# Side-chain edits in a minibinder against a winged helix-turn-helix regulator

The target is a winged helix-turn-helix transcriptional regulator from Actinomycetes.

Target sequence: MSGRAVTVAQLLAAAEVFDLLSAPTRLHLVWSLAAGEQDVTTLAERTGVSIPAASQHLAKLKAAGIVTPRREGRRQLYRVTDQRTLAVVDGMLSSISPHGFPAP

Starting binder, the first template: MTSLEIVIEAIKDSGYVEALQDPEFLQRLYDKFKEDPGDEELEAMSLEDFLENAFELMKDDPDAIEAFVKEMLQ

The two are predicted to dock like this:
């Protein structure tokens, strides 16, 4: 960081994102959504939590502006809309493990 | 009207409404949400708060509601 200061507002905003991502399930949800839009049932299955638990985590991510739902018929499809958060999660997990997930 | 009551209204034609009134079903529901031990906030949440928050999104997702009820009946 070549001499550029950060503001308190920037630090607080970043800290809130990192607080949300400190939950392994929420981190896993963002990672899963990096591959494309998914409904809550698929996300629950992939992260190994109950559907209400996945819904609870998605509500927190939506409230923070990290994910956004869109309606598709009888279901909601979620996508990551905060590109800063996506970049952080993708960079961290891609670097830590060459294959973060089991292959099909 | 609470988010839970809204969900019950949405599924009353499905035949699962009576299960939501059954104390043993509600206990299995409570035990089920505790299966996410990596989230201390979720573990500390009361059943009522958990259901209210979870159903806030699910009330607009009929496929999620149906999948949730099937999961709980297993």
């Amino acid at each position: 960081m070549s001499g550029r200061a950060v503001t308190v507002a920037q630090l607080l905003a970043a800290a809130e994102v990192f607080d949300l991502l400190s939950a392994p399930t929420r981190l896993h949800l963002v990672w899963s959504l990096a591959a494309g839009e998914q409904d809550v049932t698929t996300l629950a299955e992939r992260t190994g939590v109950s559907i209400p638990a996945a819904s609870q985590h998605l509500a927190k991510l939506k409230a923070a502006g990290i994910v956004t739902p869109r309606r598709e018929g009888r279901r909601q499809l979620y996508r990551v809309t905060d590109q800063r958060t996506l970049a952080v999660v993708d960079g961290m997990l891609s670097s830590i493990s060459p294959h973060g997930f089991p292959a099909p | 009207m609470t988010s839970l009551e809204i969900v019950i209204e949405a599924i009353k034609d499905s035949g699962y409404v009576e299960a939501l009134q059954d104390p043993e079903f509600l206990q299995r529901l409570y035990d089920k949400f505790k299966e996410d031990p990596g989230d201390e906030e979720l573990e500390a949440m009361s059943l009522e708060d958990f259901l209210e928050n979870a159903f806030e999104l699910m009330k607009d997702d009929p496929d999620a509601i149906e999948a949730f009820v099937k999961e709980m009946l297993q």

All structures and effects on binding described here are computed predictions, not measurements.

(1) With Leu57→Ser/Met58→His, predicted binding worsens sharply. In the template, these helix 5 residues of the binder make nonpolar contacts: Leu57 with target Leu58, Ala59 and Tyr78, and Met58 with target Ile51 and Ser55. The mutant cannot be placed reliably on the target. Polar replacements probably suit this surface poorly, though neither edit is tested alone.

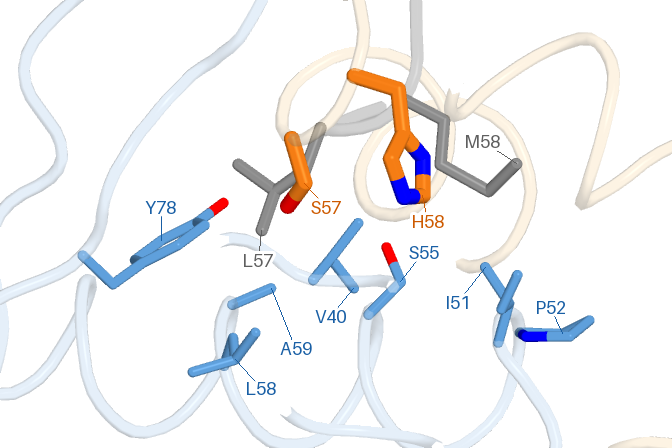
Leu57→Ser/Met58→His near target Ile51, Ser55, Leu58, Ala59 and Tyr78, with old side chains gray, new ones orange and target residues blue. The close-ups each come from a single predicted structure, whose polar contacts are dashed; a bond that most other predictions lack is treated as absent in the text.

(2) The Leu47→Met/Phe68→Thr mutant is predicted to bind more tightly than the template. Position 47 has no steady target contact before or after. In helix 6, Phe68 lies against target Ile51 and Pro52, while the smaller threonine keeps only Pro52. Binder Leu29, Leu42 and Leu57 gain contacts, so the interface may settle differently, but neither edit can take the credit alone. Both are carried forward.

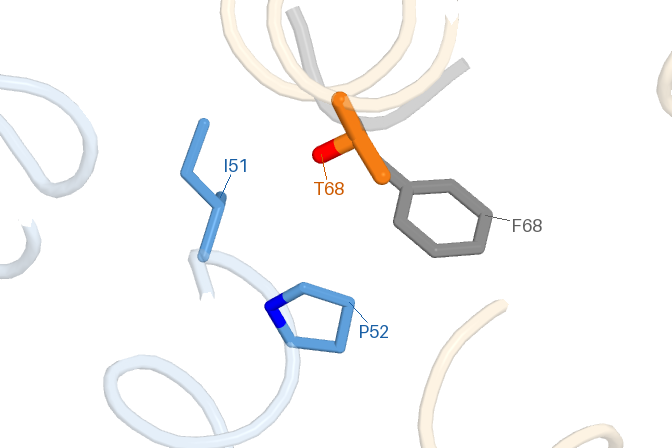
Phe68→Thr beside target Ile51 and Pro52.

(3) Mutant Asp61→Val/Glu66→Arg is modelled as a severely compromised binder. The template's loop residue Asp61 rests against target Arg75 and Gln76 and hydrogen-bonds to the Gln76 backbone, while Glu66 forms a salt bridge with target Arg74. No dependable binding mode emerges for the mutant. Removing acids and adding a positive charge beside these arginines is a likely cause.

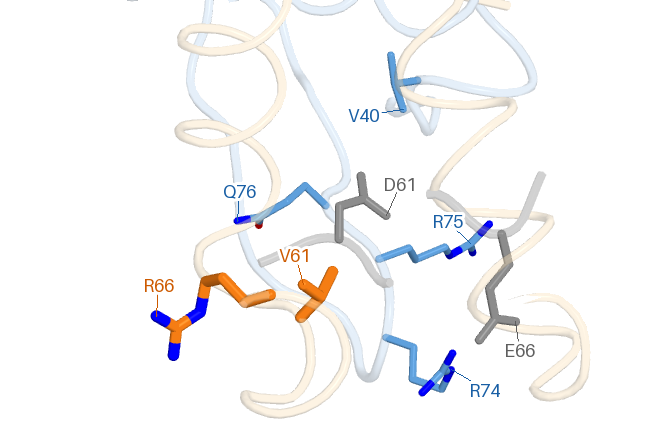
Asp61→Val/Glu66→Arg laid onto the template's pose, near target Arg74, Arg75 and Gln76.

(4) The computed interaction between the target and the Glu41→Arg mutant suffers. Glu41, in binder helix 4, forms a salt bridge with target Lys60. Arginine puts a like charge there, presumably turning attraction into repulsion, and the contacts gained by binder Leu29, Leu42 and Leu57 disappear.

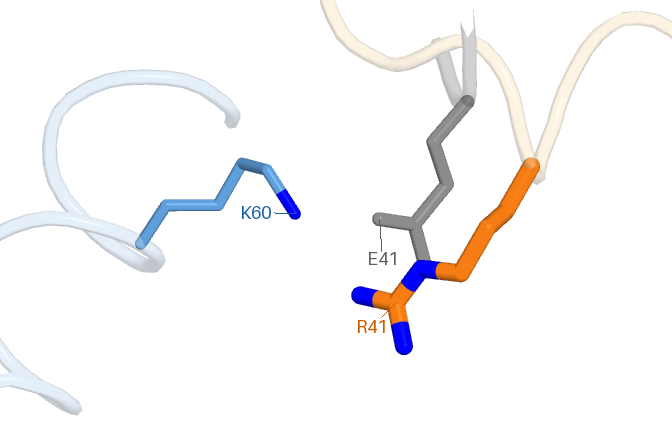
Glu41→Arg beside target Lys60.

(5) For the Phe50→Met mutant, predicted binding deteriorates. The aromatic ring in helix 5 sits against target Pro52, whereas methionine only grazes target Gln56. Binder Phe33 reaches the proline, but Leu29 and Met58 lose it. A flat ring seems a better partner for proline here than a flexible chain.

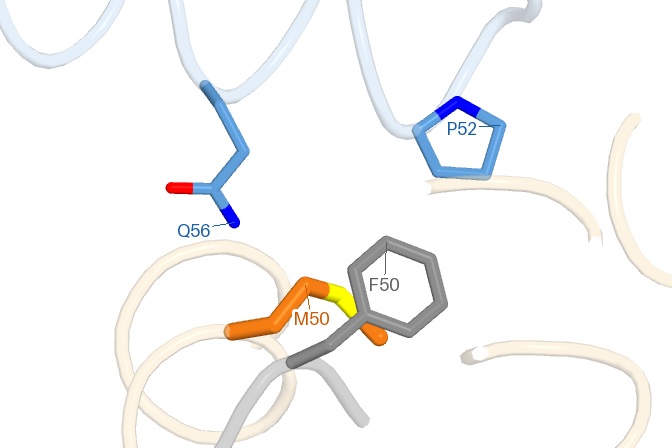
Phe50→Met near target Pro52 and Gln56.

(6) Binding with Asn53→Lys is predicted to improve. This helix 5 asparagine touches and hydrogen-bonds to target Gln56; lysine keeps the contact without the bond. Binder Asp63 also gains contact with target Arg75, but these small changes do not clearly explain the gain. The mutant becomes the template.

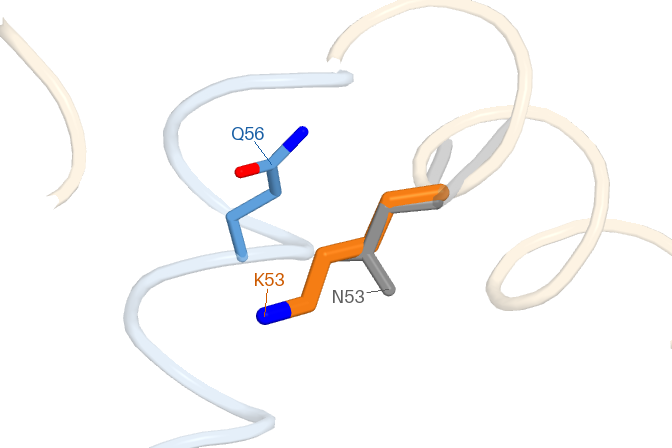
Asn53→Lys beside target Gln56.

(7) The Leu42→Ala/Ala64→Pro mutant is expected to bind less tightly than the template. Leu42, in helix 4, fits against target Gln56, His57 and Lys60, whereas alanine merely brushes Lys60. Pro64, in helix 6, gains contact with target Ser55. The binder shifts, however, losing the Glu41 salt bridge and the Phe50 contact with target Pro52. Lost bulk or a helix strained by proline could be responsible.

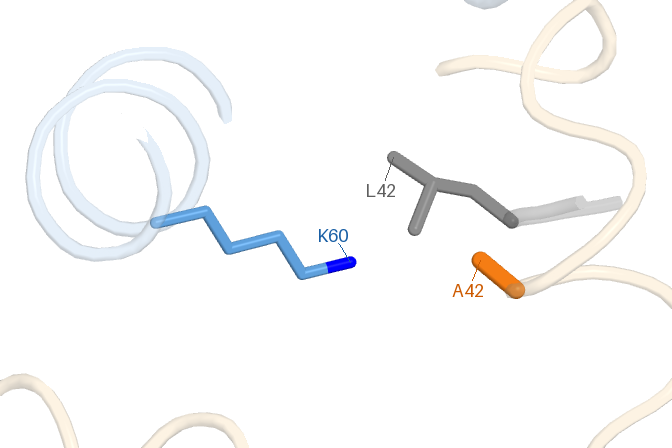
Leu42→Ala near target Lys60, with the old binder laid onto the new pose.

(8) Mutant Pro37→Ala/Leu57→Gly behaves in the prediction as a compromised binder. Loop residue 37 gains a backbone hydrogen bond to target His57, but glycine gives up the contacts of Leu57 with target Gln56 and Ala59. Glycine also tends to destabilize helices, so position 57 is the likelier, though unproven, source of the loss.

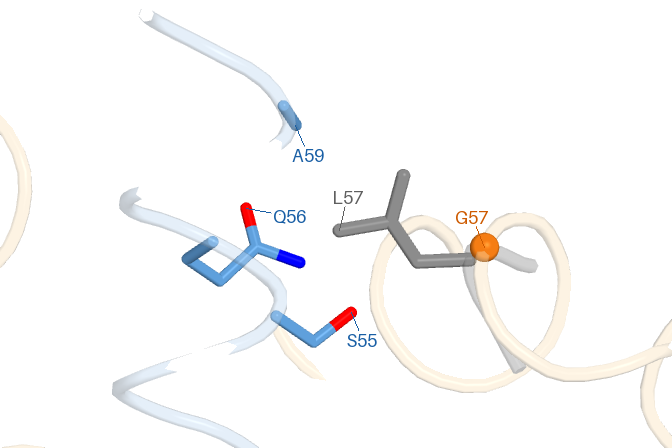
Leu57→Gly near target Ser55, Gln56 and Ala59.

(9) The predicted interaction between the target and the Ala67→Val mutant is essentially unaffected. Valine turns a glancing approach from helix 6 into full contact with target Thr41 and Ile51, while binder Asp63 loses contact with target Arg75. The extra bulk appears tolerated without net benefit, and the template keeps alanine.

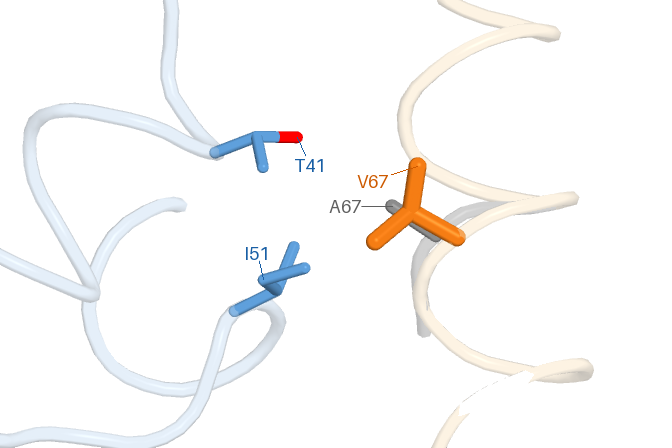
Ala67→Val beside target Thr41 and Ile51.

(10) For the Leu29→Phe/Asp63→Ala mutant, computed binding weakens. Phe29, in helix 3, meets target Pro52 more fully than leucine does, but binder Thr68 loses that contact. Ala63, in helix 6, keeps the backbone hydrogen bond to target Arg74 and forfeits the salt bridge and side-chain contact with it. The missing charge plausibly outweighs the added ring.

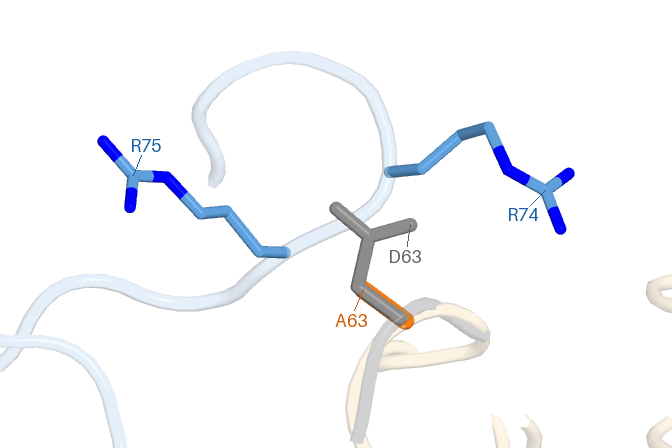
Asp63→Ala beside target Arg74 and Arg75.

(11) With Glu66→Gln/Glu71→Asp, predicted binding worsens greatly. Both positions lie in helix 6, where Glu66 pairs with target Arg74 and Glu71 only skims target Ile51. The mutant's placement is uncertain. Neutral glutamine cannot form the salt bridge, which may explain the loss, although aspartate is also less favorable in a helix than glutamate.

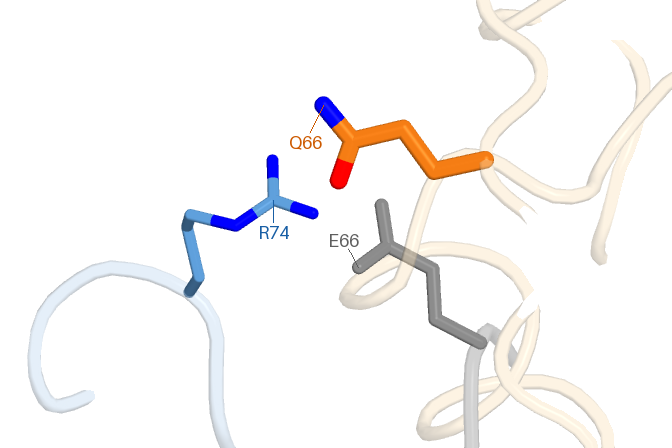
Glu66→Gln laid onto the template's pose, beside target Arg74.

(12) The Tyr16→Leu/Thr68→Tyr mutant is predicted to bind more tightly than the template. Position 16, in helix 2, makes no steady target contact with either residue. Tyrosine at 68 covers target Ile51 as well as Pro52, suggesting that a broad ring suits this nonpolar patch, though the edit is not isolated. Binder Gly38 gains a backbone hydrogen bond to target His57, and Asp39 trades its salt bridge with target Arg26 for contacts with target Ala53 and Gln56. Both edits enter the template.

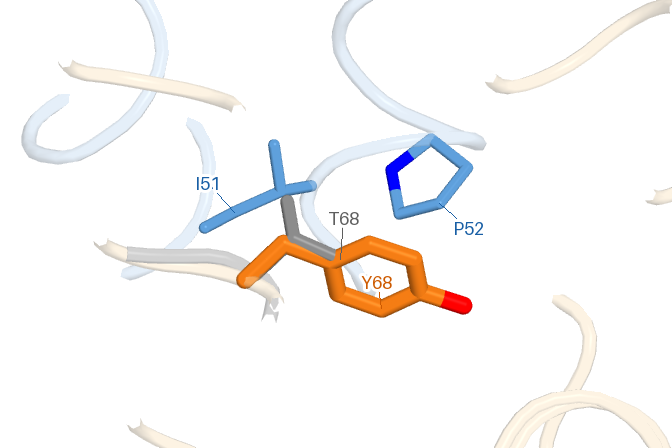
Thr68→Tyr beside target Ile51 and Pro52.

(13) Mutant Glu41→Arg/Leu42→Val is modelled as a badly compromised binder. In the template, Glu41 hydrogen-bonds to target Gln56 and pairs with target Lys60, while Leu42 nestles against target Pro52 and Gln56. The mutant has no trustworthy pose. The charge reversal is already unfavorable in mutant 4, and the shorter valine may compound it.

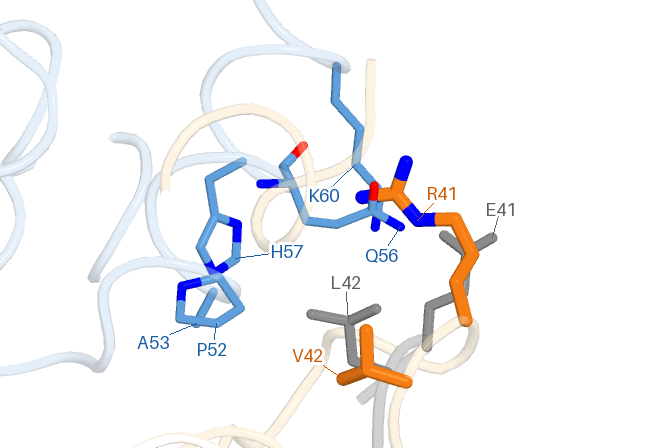
Glu41→Arg/Leu42→Val laid onto the template's pose, near target Pro52, Gln56 and Lys60.

(14) The computed interaction between the target and the Tyr68→Thr/Glu71→Gln mutant suffers heavily. Threonine keeps target Pro52 but loses Ile51, which position 71 still only brushes. The recent gains at binder Gly38 and Asp39 vanish too. This supports a role for tyrosine, but threonine is part of the improved mutant 2, so the other edit or the surrounding sequence may matter.

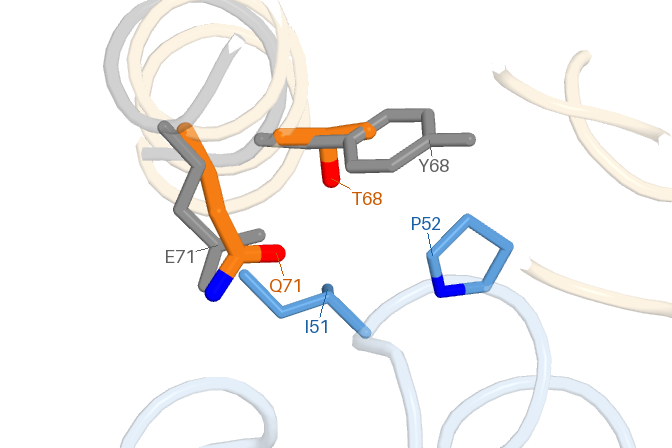
Tyr68→Thr/Glu71→Gln near target Ile51 and Pro52.

(15) For the Gln21→Glu mutant, predicted binding deteriorates sharply. Neither residue at this helix 2 position contacts the target steadily, so local contacts do not explain the result. The interface nonetheless rearranges: binder Gly38 and Asp39 lose contacts while Leu42 and Phe50 gain others. The added charge may act indirectly.

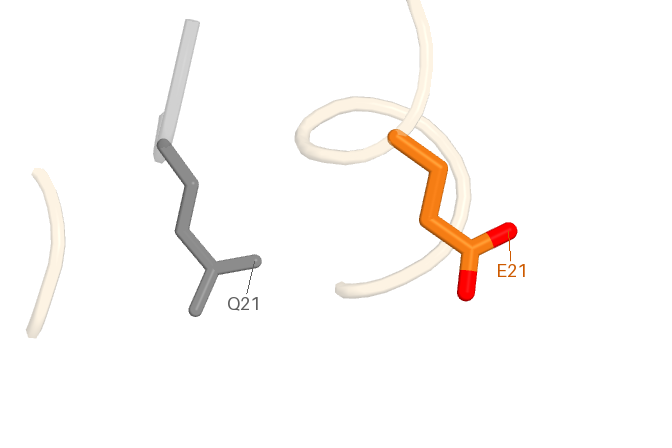
Gln21→Glu with the old binder laid onto the new pose, and no target residue close enough to be drawn.

(16) Binding with Leu42→Val is predicted to worsen greatly. Leucine fits against target Pro52 and Gln56, whereas valine only grazes target Ala53, Gln56 and His57. Binder Asp39 and Glu41 also lose their hold on Gln56. Valine alone thus suffices for a large loss, probably because it lacks leucine's reach and is less suited to a helix.

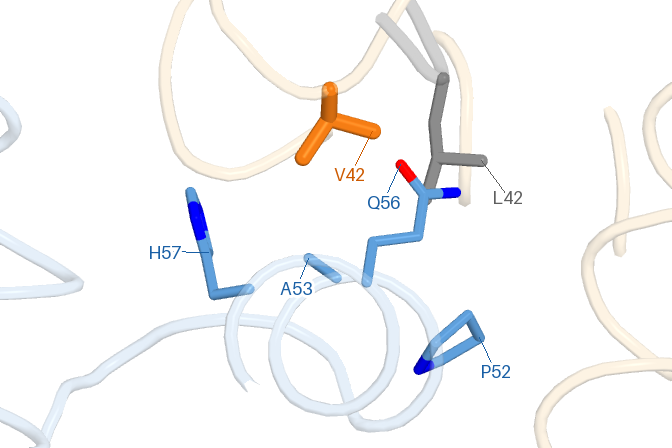
Leu42→Val near target Pro52, Ala53, Gln56 and His57.

(17) The Asp31→Glu/Asp36→Leu mutant is expected to bind far less tightly than the template. Asp31, in helix 3, has no steady target contact, and loop residue Asp36 now only brushes target Gly48. The mutant cannot be positioned with confidence. Such sparse contacts do not explain the loss, although Asp36 may help shape the loop leading to binder Gly38 and Asp39.

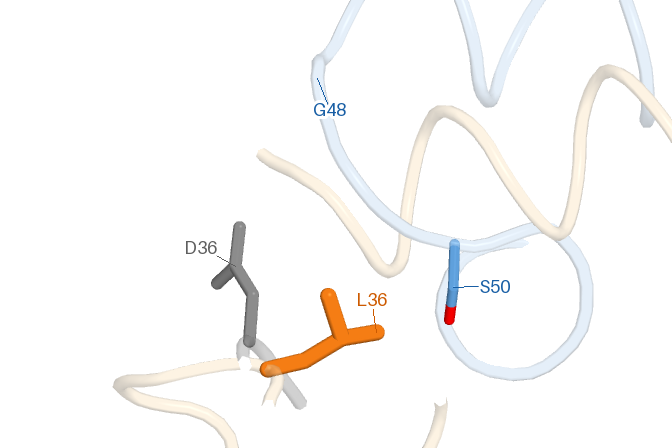
Asp31→Glu/Asp36→Leu, shown at position 36 and laid onto the template's pose, near target Gly48 and Ser50.

The best design is mutant 12, which differs from the start by Tyr16→Leu/Leu47→Met/Asn53→Lys/Phe68→Tyr. It is predicted to bind far better than the starting binder, with a confidently modelled interface.

Final sequence: MTSLEIVIEAIKDSGLVEALQDPEFLQRLYDKFKEDPGDEELEAMSMEDFLEKAFELMKDDPDAIEAYVKEMLQ

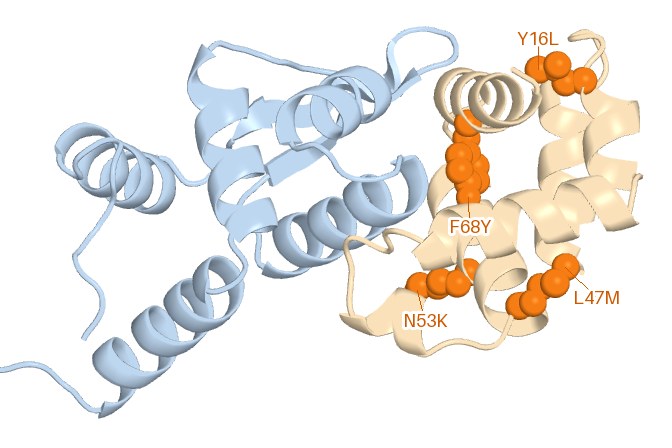
The final complex, with the target pale blue, the binder pale orange and side chains that differ from the start as orange spheres.

The predictions favor a binder that combines a nonpolar center with flanking acids. At the center, they favor aromatic rings at binder positions 50 and 68 over target Pro52, with Tyr68 also covering target Ile51 and the small Ala54 lying against the proline. Leucine is preferred at 42, against target Pro52 and Gln56, and probably at 57, against target Ser55 and Gln56.

On one flank, binder Asp39 and Glu41 pair with target Lys60. On the other, binder Asp60, Asp61, Asp63 and Glu66 engage target Arg71 and the stretch from Arg74 to Gln76. The clearest single-edit evidence concerns Glu41, Leu42 and Phe50; most other preferences rest on paired edits or contacts alone.

The predictions disfavor neutralizing or reversing the acids that face the target's basic residues, shortening the interface leucines, and replacing the ring at 50 with methionine. Extra bulk at 67 brings no predicted gain, and even a conservative edit away from the interface, such as Gln21→Glu, can carry a large predicted cost.